# A helical minibinder against a bacterial HEPN domain protein

Target, a bacterial HEPN domain-containing protein: MNDPQTEFARQWIKKAENDVITARQTLALEDGPTDTPCFHAQQAVEKSLKALLTVNSIVFPYTHDVIALLDMSIDLMAELACFREVCAELSAYGVDVRYPGDFVDPPREDAHSALKVAENITSLIKNKVDRLLANESGGSCKQ

Starting binder, 63 residues: QKPSEQDVFLLIIQMQMFMDEFEYDLIQNDDDDDEEGEEIMEILKQIHEFLLLIMKKIEEKQQ

Here is the predicted structure of the unmutated complex.
């Protein structure tokens, strides 16, 4: 319970959950922007993957490339393999915020789809991290 | 696992969290014609890469 890498993994998850909340609340505004929810959906997935890598003591590059993080994570959590295509679509949203002149606002239905992907992945990873930490507390026999 | 390896790993993670927060604030800042912020971010990325190199050297010595 006092393991610092455990605390950082929990912090990554909390930040990811906050990104999901932000995306959901912004998208609930019928006339609200669609680019901001998509950005936060991408951020939620990115941070969730970083949490999984952190709790497993795996060093990762500083990157917003969700596919790079996903590919590192599949060996730890095979369930993530089925999200590769949707994560590739999601990756563009993190980049386009930096270049507003080239960015076309996503259709609202695409923003809702991005939010659903972010909710699913964040929940799956949180549950995996919680299970790993529960086992570690109950029987810590690492080599 | 030696304390120095774990210490470097944790520093790398802290650095990533700080860099994420700093970069996000840079994007959201309305008065951000902020070449200084971009320069600071580039320096932080270089420091992070140095920490990765240190981690690699520590892991190699433990082989």
């Amino acid at each position: 319970m006092n393991d610092p890498q455990t605390e950082f993994a929990r912090q990554w998850i909390k930040k990811a959950e906050n990104d999901v909340i932000t995306a959901r609340q912004t998208l609930a505004l019928e006339d609200g922007p669609t680019d901001t929810p998509c950005f936060h959906a991408q951020q939620a997935v990115e941070k969730s993957l970083k949490a999984l890598l952190t709790v497993n003591s795996i060093v990762f590059p500083y990157t917003h490339d969700v596919i790079a993080l996903l590919d590192m994570s599949i060996d730890l959590m095979a369930e993530l393999a089925c999200f590769r295509e949707v994560c590739a679509e999601l990756s563009a949203y993190g980049v386009d915020v930096r270049y507003p002149g080239d960015f076309v606002d996503p259709p609202r239905e695409d923003a809702h789809s991005a939010l659903k992907v972010a909710e699913n992945i964040t929940s799956l990873i949180k549950n995996k991290v919680d299970r790993l930490l529960a086992n570690e507390s109950g029987g810590s026999c690492k080599q | 696992q030696k304390p120095s390896e774990q210490d470097v790993f944790l520093l790398i993670i802290q650095m990533q969290m700080f860099m994420d927060e700093f970069e996000y604030d840079l994007i959201q800042n309305d008065d951000d014609d902020d070449e200084e912020g971009e320069e600071i971010m580039e320096i932080l990325k270089q420091i992070h890469e140095f920490l990765l190199l240190i981690m690699k050297k520590i892991e190699e010595k433990q082989q």

The site combined a helical face of the target, bearing Phe8, Trp12 and several charged residues, with a loop running from Ser57 to His64. The binder's first helix lay across both, while its second mainly met the loop. Nothing was assayed: all structures and effects on binding were computed. Each mutant was made from, and compared with, the best design so far, called the incumbent.

## The centre and the Tyr62 loop

After Gln16 to Leu and Lys45 to Glu, the binder showed a large predicted loss in affinity. Gln16 had rested against the target's Trp12, Phe60 and Tyr62 and hydrogen-bonded to the Phe60 backbone, which a leucine side chain cannot do. Lys45 had lain against that same tyrosine. The mutant had no reliable pose, and neither change could be singled out.

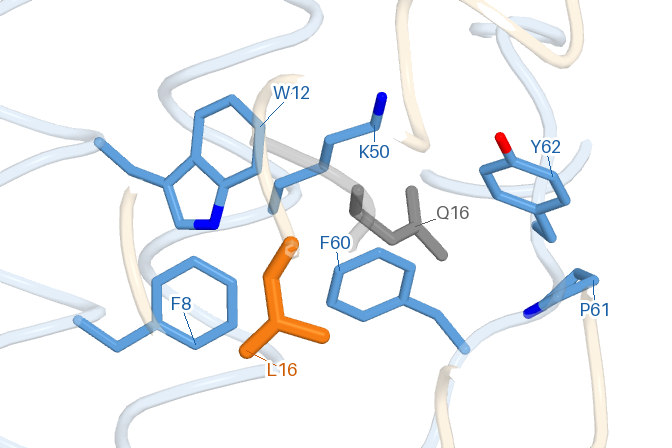
Gln16 to Leu near the target's Trp12, Phe60 and Tyr62, with the old side chain gray, the new one orange and target residues blue. Dashes in these pictures mark polar contacts in a single prediction; the description keeps to bonds found in a majority of the models.

Predicted binding after Met41 to Val was worse than the incumbent's. Methionine, on the second helix, had reached the target's Tyr62, whereas valine made no lasting contact, probably because it was too short.

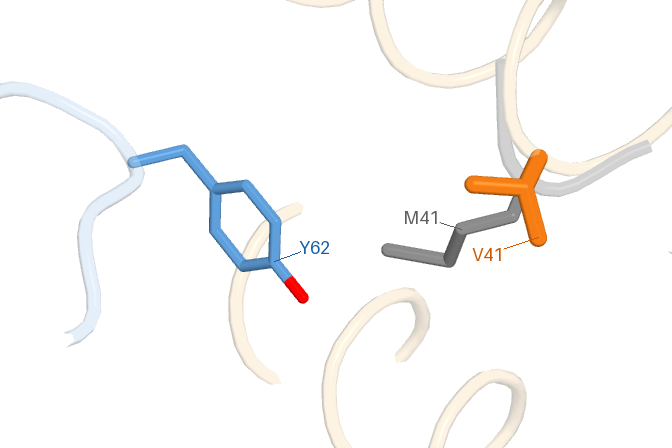
Met41 to Val beside the target's Tyr62.

The mutant combining Met19 to Pro, Glu21 to Asp and Leu52 to Glu lost much of its predicted affinity. The original residues had, respectively, held the target's Tyr62, paired with its Lys15 and grazed its Val59. No dependable pose emerged. Proline may have disrupted the first helix, or glutamate may have been ill suited to nonpolar surroundings.

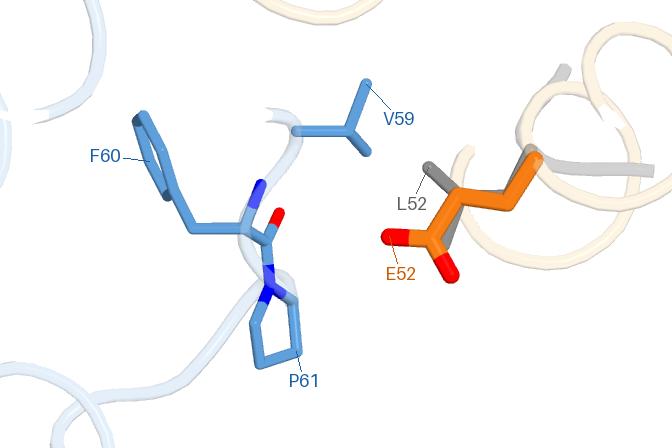
Leu52 to Glu near the target's Val59, Phe60 and Pro61.

Computed affinity after Gln14 to Met and Gln16 to Leu stood far below the incumbent's. Gln14 had touched the target's Phe8, and again the binder could not be placed with confidence. Suspicion fell on Leu16, shared with the first mutant, although it was never tried alone.

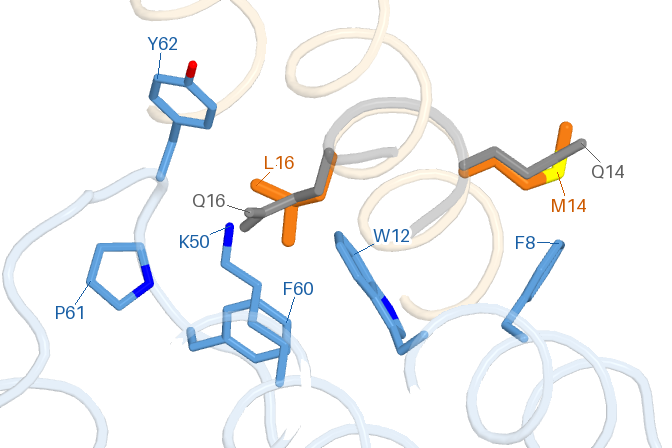
Gln14 to Met and Gln16 to Leu near the target's Phe8, Trp12 and Phe60.

With Gln16 changed to Glu, the binder was predicted to bind about as before. Glutamate kept the aromatic contacts, hydrogen-bonded to the backbone of the target's Tyr62 instead of Phe60, and took over the salt bridge to its Lys50 from the binder's Asp20. These exchanges apparently balanced, and Gln16 stayed.

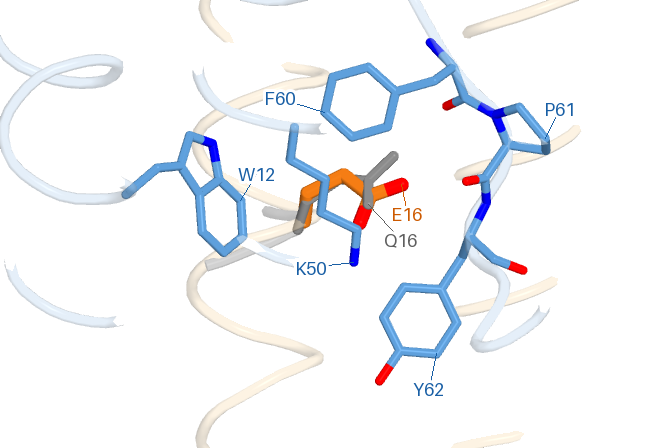
Gln16 to Glu among the target's Trp12, Lys50, Phe60 and Tyr62.

## The nonpolar patch and its borders

After Phe9 to Lys, the binder showed a predicted loss in affinity. The ring had nestled among the target's Gln5, Thr54, Ser57, Ile58 and Val59. Lysine hydrogen-bonded to the Ser57 backbone but packed only against Val59, and the binder's Ile13 lost touch with the target's Phe60. A polar bond seemed a poor substitute for broad nonpolar cover.

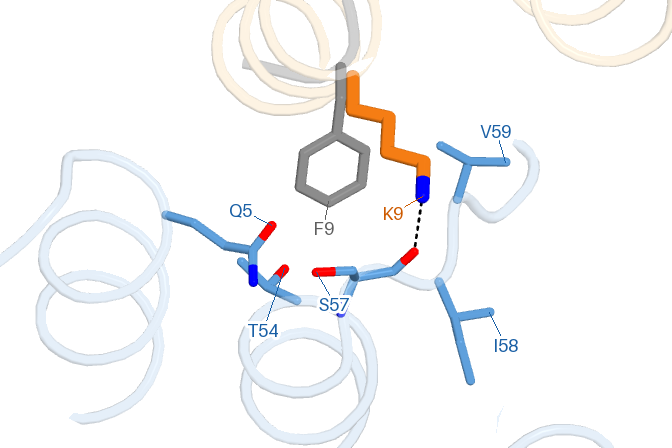
Phe9 to Lys beside the target's Gln5, Thr54 and Ser57 to Val59.

Modelled binding after Glu21 to Tyr and Lys45 to Ala was worse than the incumbent's. The salt bridge to the target's Lys15 and the packing on its Tyr62 both disappeared, with neither newcomer finding a steady partner. Either loss could have mattered.

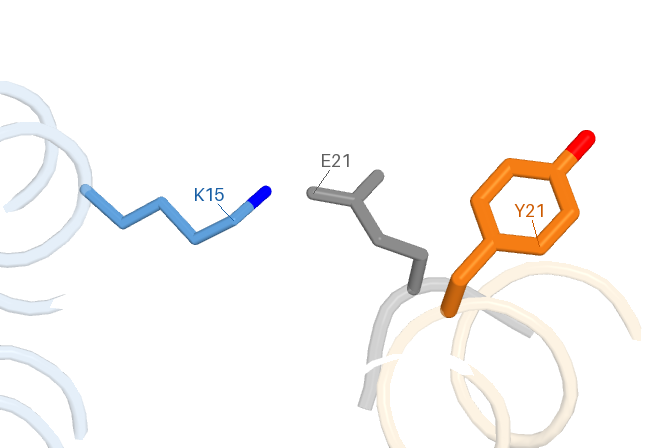
Glu21 to Tyr near the target's Lys15.

The mutant combining Met17 to Leu and His48 to Tyr gained predicted affinity and became the incumbent. Leucine kept the target's Phe8 and Trp12 while exchanging Gln11 for Lys15. Tyrosine retained histidine's packing on the target's Pro61 and Tyr62 and added a hydrogen bond to the Phe60 backbone. A leucine seated on aromatic rings and a hydroxyl reaching the loop were both plausible contributors.

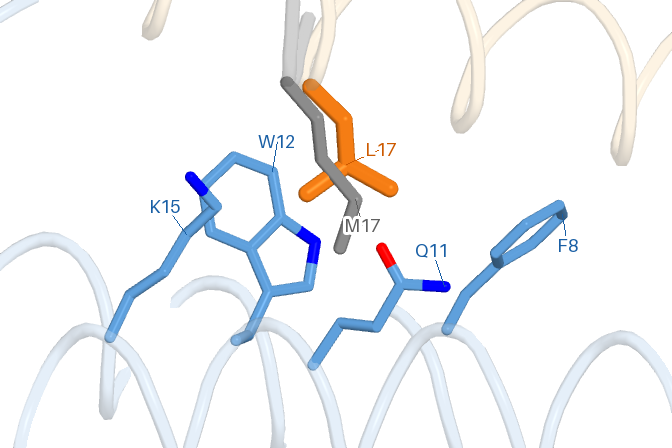
Met17 to Leu beside the target's Phe8, Gln11, Trp12 and Lys15.

## Along the first helix

Predicted affinity after Gln14 to Leu, Asp20 to Gln and Glu23 to Arg stood far below the incumbent's. Leu14 still touched the target's Phe8, and Gln20 replaced an awkward like-charge approach to its Glu46 with hydrogen bonds to Gln43, Glu46 and Lys50. Arg23 kept the target's His64 and reached the Gly94 backbone, but both it and the binder's Met19 lost hydrogen bonds to the target's Tyr62. That looser grip may have outweighed the new bonds.

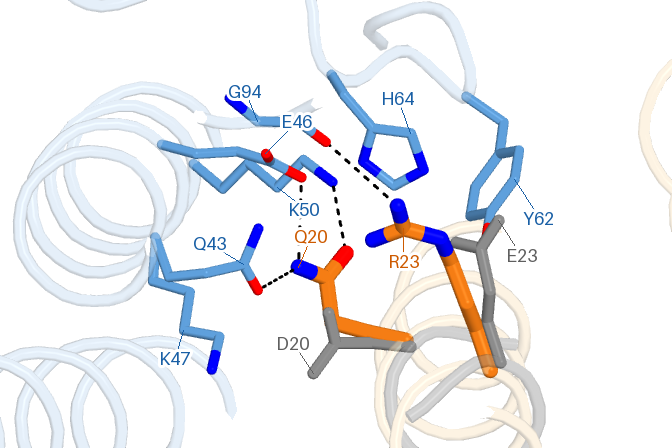
Asp20 to Gln and Glu23 to Arg near the target's Glu46, Lys50, Tyr62 and His64.

With Phe9 changed to Met, Leu10 to Val and Asp20 to Gly, the binder was expected to bind less readily. Met9 missed the target's Thr54 and Ile58, Val10 lost its Gln5, and Gly20 gave up its Trp12. Thinner packing was a likely cause, and glycine also tends to destabilize helices.

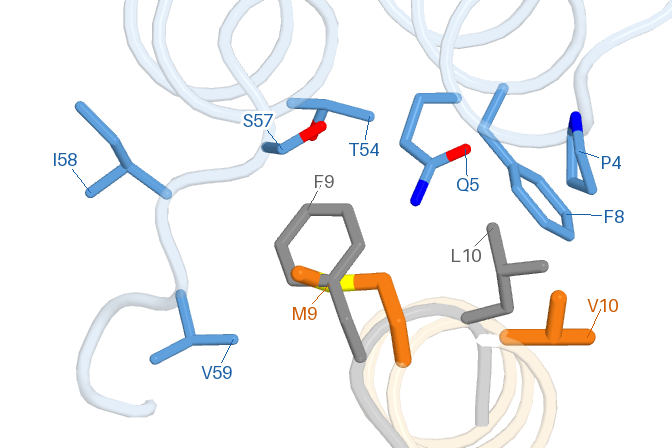
Phe9 to Met and Leu10 to Val near the target's Pro4, Gln5, Phe8 and Val59.

After Leu10 to His, Glu23 to Asn and Leu52 to Ile, the binder showed a predicted loss in affinity. His10 lost the target's Gln5, and Ile52 only brushed its Val59. The shorter Asn23 still bonded to the target's His64 but no longer to Tyr62, which also lost its bond to the binder's Met19 backbone. Any of these could have contributed.

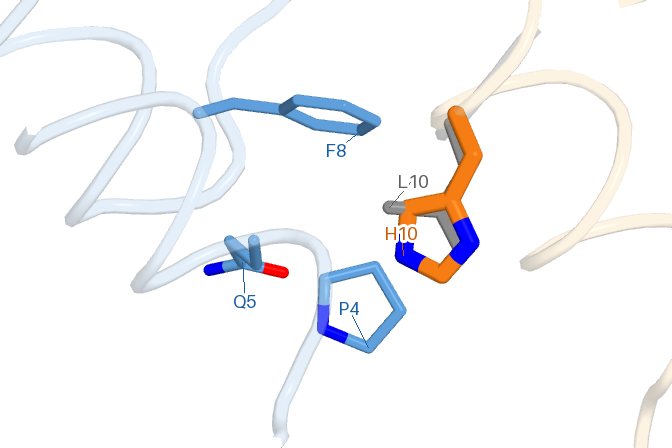
Leu10 to His beside the target's Pro4, Gln5 and Phe8.

Computed binding after Asp20 to Tyr and Glu23 to Thr was far worse than the incumbent's. No trustworthy pose was found. Tyrosine may have crowded the target's Trp12, where aspartate had rested, and threonine was probably too short to span its Tyr62 and His64 as glutamate had.

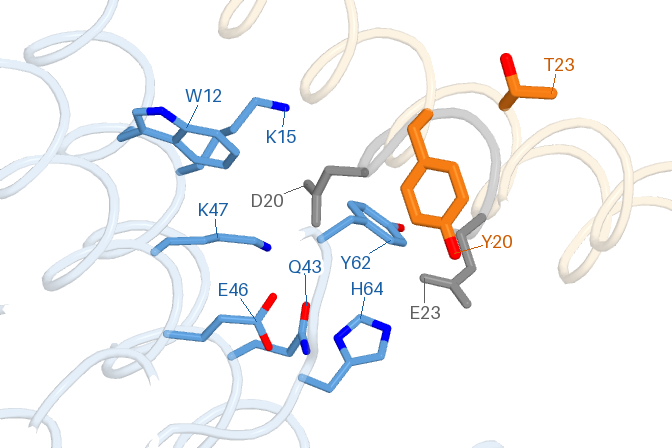
Asp20 to Tyr and Glu23 to Thr, laid onto the incumbent's pose, near the target's Trp12, Tyr62 and His64.

The Gln16 to Ala mutant gained predicted affinity and became the incumbent. Alanine still touched the target's Trp12 and Phe60, but gave up packing on Tyr62 and hydrogen bonds to Lys50 and the loop backbone. The contacts alone did not explain the gain. Perhaps a small, helix-favoring residue fitted more easily and spared the cost of burying a polar group.

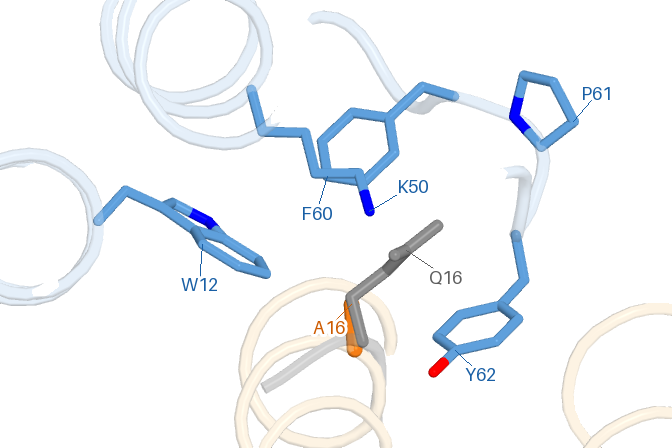
Gln16 to Ala beside the target's Trp12, Lys50, Phe60 and Tyr62.

## The rim and the core

Predicted affinity after Gln6 to Arg, Ile27 to Met and Met55 to His stood above the incumbent's, and all three were carried forward. Where glutamine had only grazed the target's Gln5, Arg6 hydrogen-bonded to it and formed a salt bridge with Asp3. Met27 added the target's Phe39 to an existing contact with Arg98, while His55 kept Val59. Longer reach at both ends of the first helix may have helped, though no change was isolated.

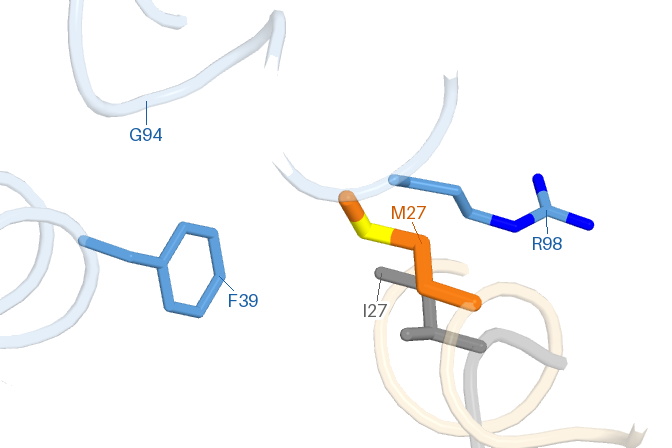
Ile27 to Met near the target's Phe39, Gly94 and Arg98.

With Phe9 changed to Tyr, Ala16 to Val and Tyr48 to Gln, the binder was predicted to bind far less readily. Tyr9 bonded to the backbone of the target's Thr54 and Ile58, and Val16 additionally touched its Lys50 and Tyr62. However, Gln48 lacked the bond to the target's Phe60, and the binder's Ile12, Ile13 and Leu17 each lost packing. Extra bulk may have wedged the first helix away.

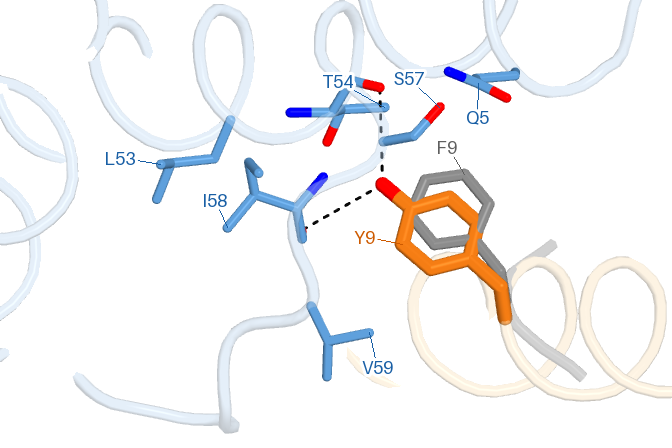
Phe9 to Tyr beside the target's Gln5, Thr54 and Ser57 to Val59.

After Arg6 to Phe, Ala16 to Phe and Leu26 to Trp, the binder showed a large predicted loss in affinity, with no credible pose. Phe6 could not keep the salt bridge to the target's Asp3, and Phe16 may have collided with its Trp12 and Phe60. Leu26 had made no steady contact with the target.

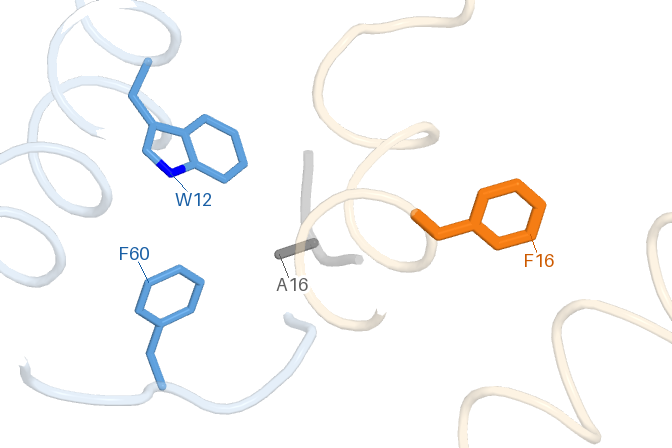
Ala16 to Phe, laid onto the incumbent's pose, beside the target's Trp12 and Phe60.

Modelled binding after Glu21 to Asp was on par with the incumbent's. Aspartate formed a salt bridge with the target's Lys15, which glutamate by then scarcely reached. Such pairs often add little in competition with water, and Glu21 stayed.

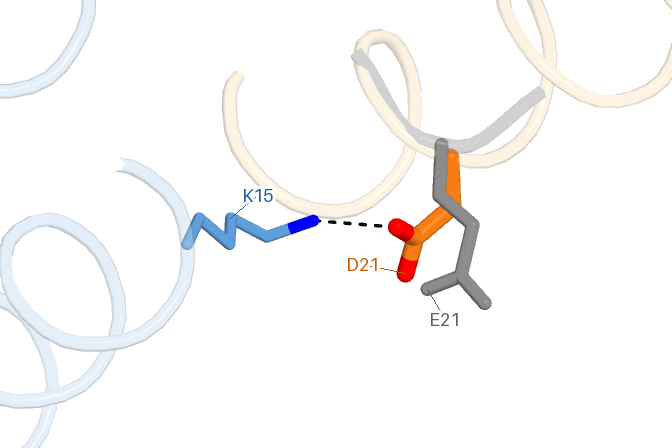
Glu21 to Asp near the target's Lys15.

## The whole interface

The best design carried Arg6, Ala16, Leu17, Met27, Tyr48 and His55. Its interface was confidently modelled, and its predicted binding was far better than the starting binder's.

Final binder: QKPSERDVFLLIIQMALFMDEFEYDLMQNDDDDDEEGEEIMEILKQIYEFLLLIHKKIEEKQQ

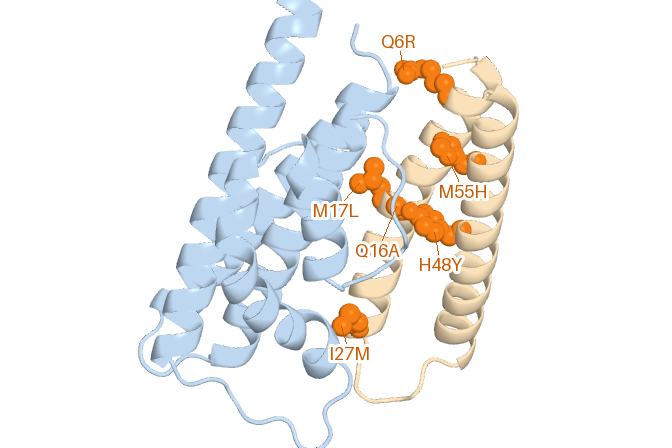
The final complex, with the target pale blue, the binder pale orange and side chains that differ from the start as orange spheres.

The predictions favored a nonpolar stripe of Phe9, Leu10, Ile13 and Leu17 on the binder, covering the target's Phe8, Trp12 and the start of its loop. Alanine did best at binder position 16, where glutamine and glutamate were tolerated. They also favored enclosing the target's Pro61 and Tyr62 with Met19, the long Met41 and Lys45, and the aromatic, hydrogen-bonding Tyr48, while an acidic Glu23 linked the target's Tyr62 and His64. The binder's Asp20 paired with target lysines, and its Arg6 and Met27 extended the rim.

The clearest changes to avoid were lysine at binder position 9 and valine at 41. Larger nonpolar residues at 16, proline at 19, and replacements of Asp20 or Glu23 appeared only in combinations, all predicted to bind worse.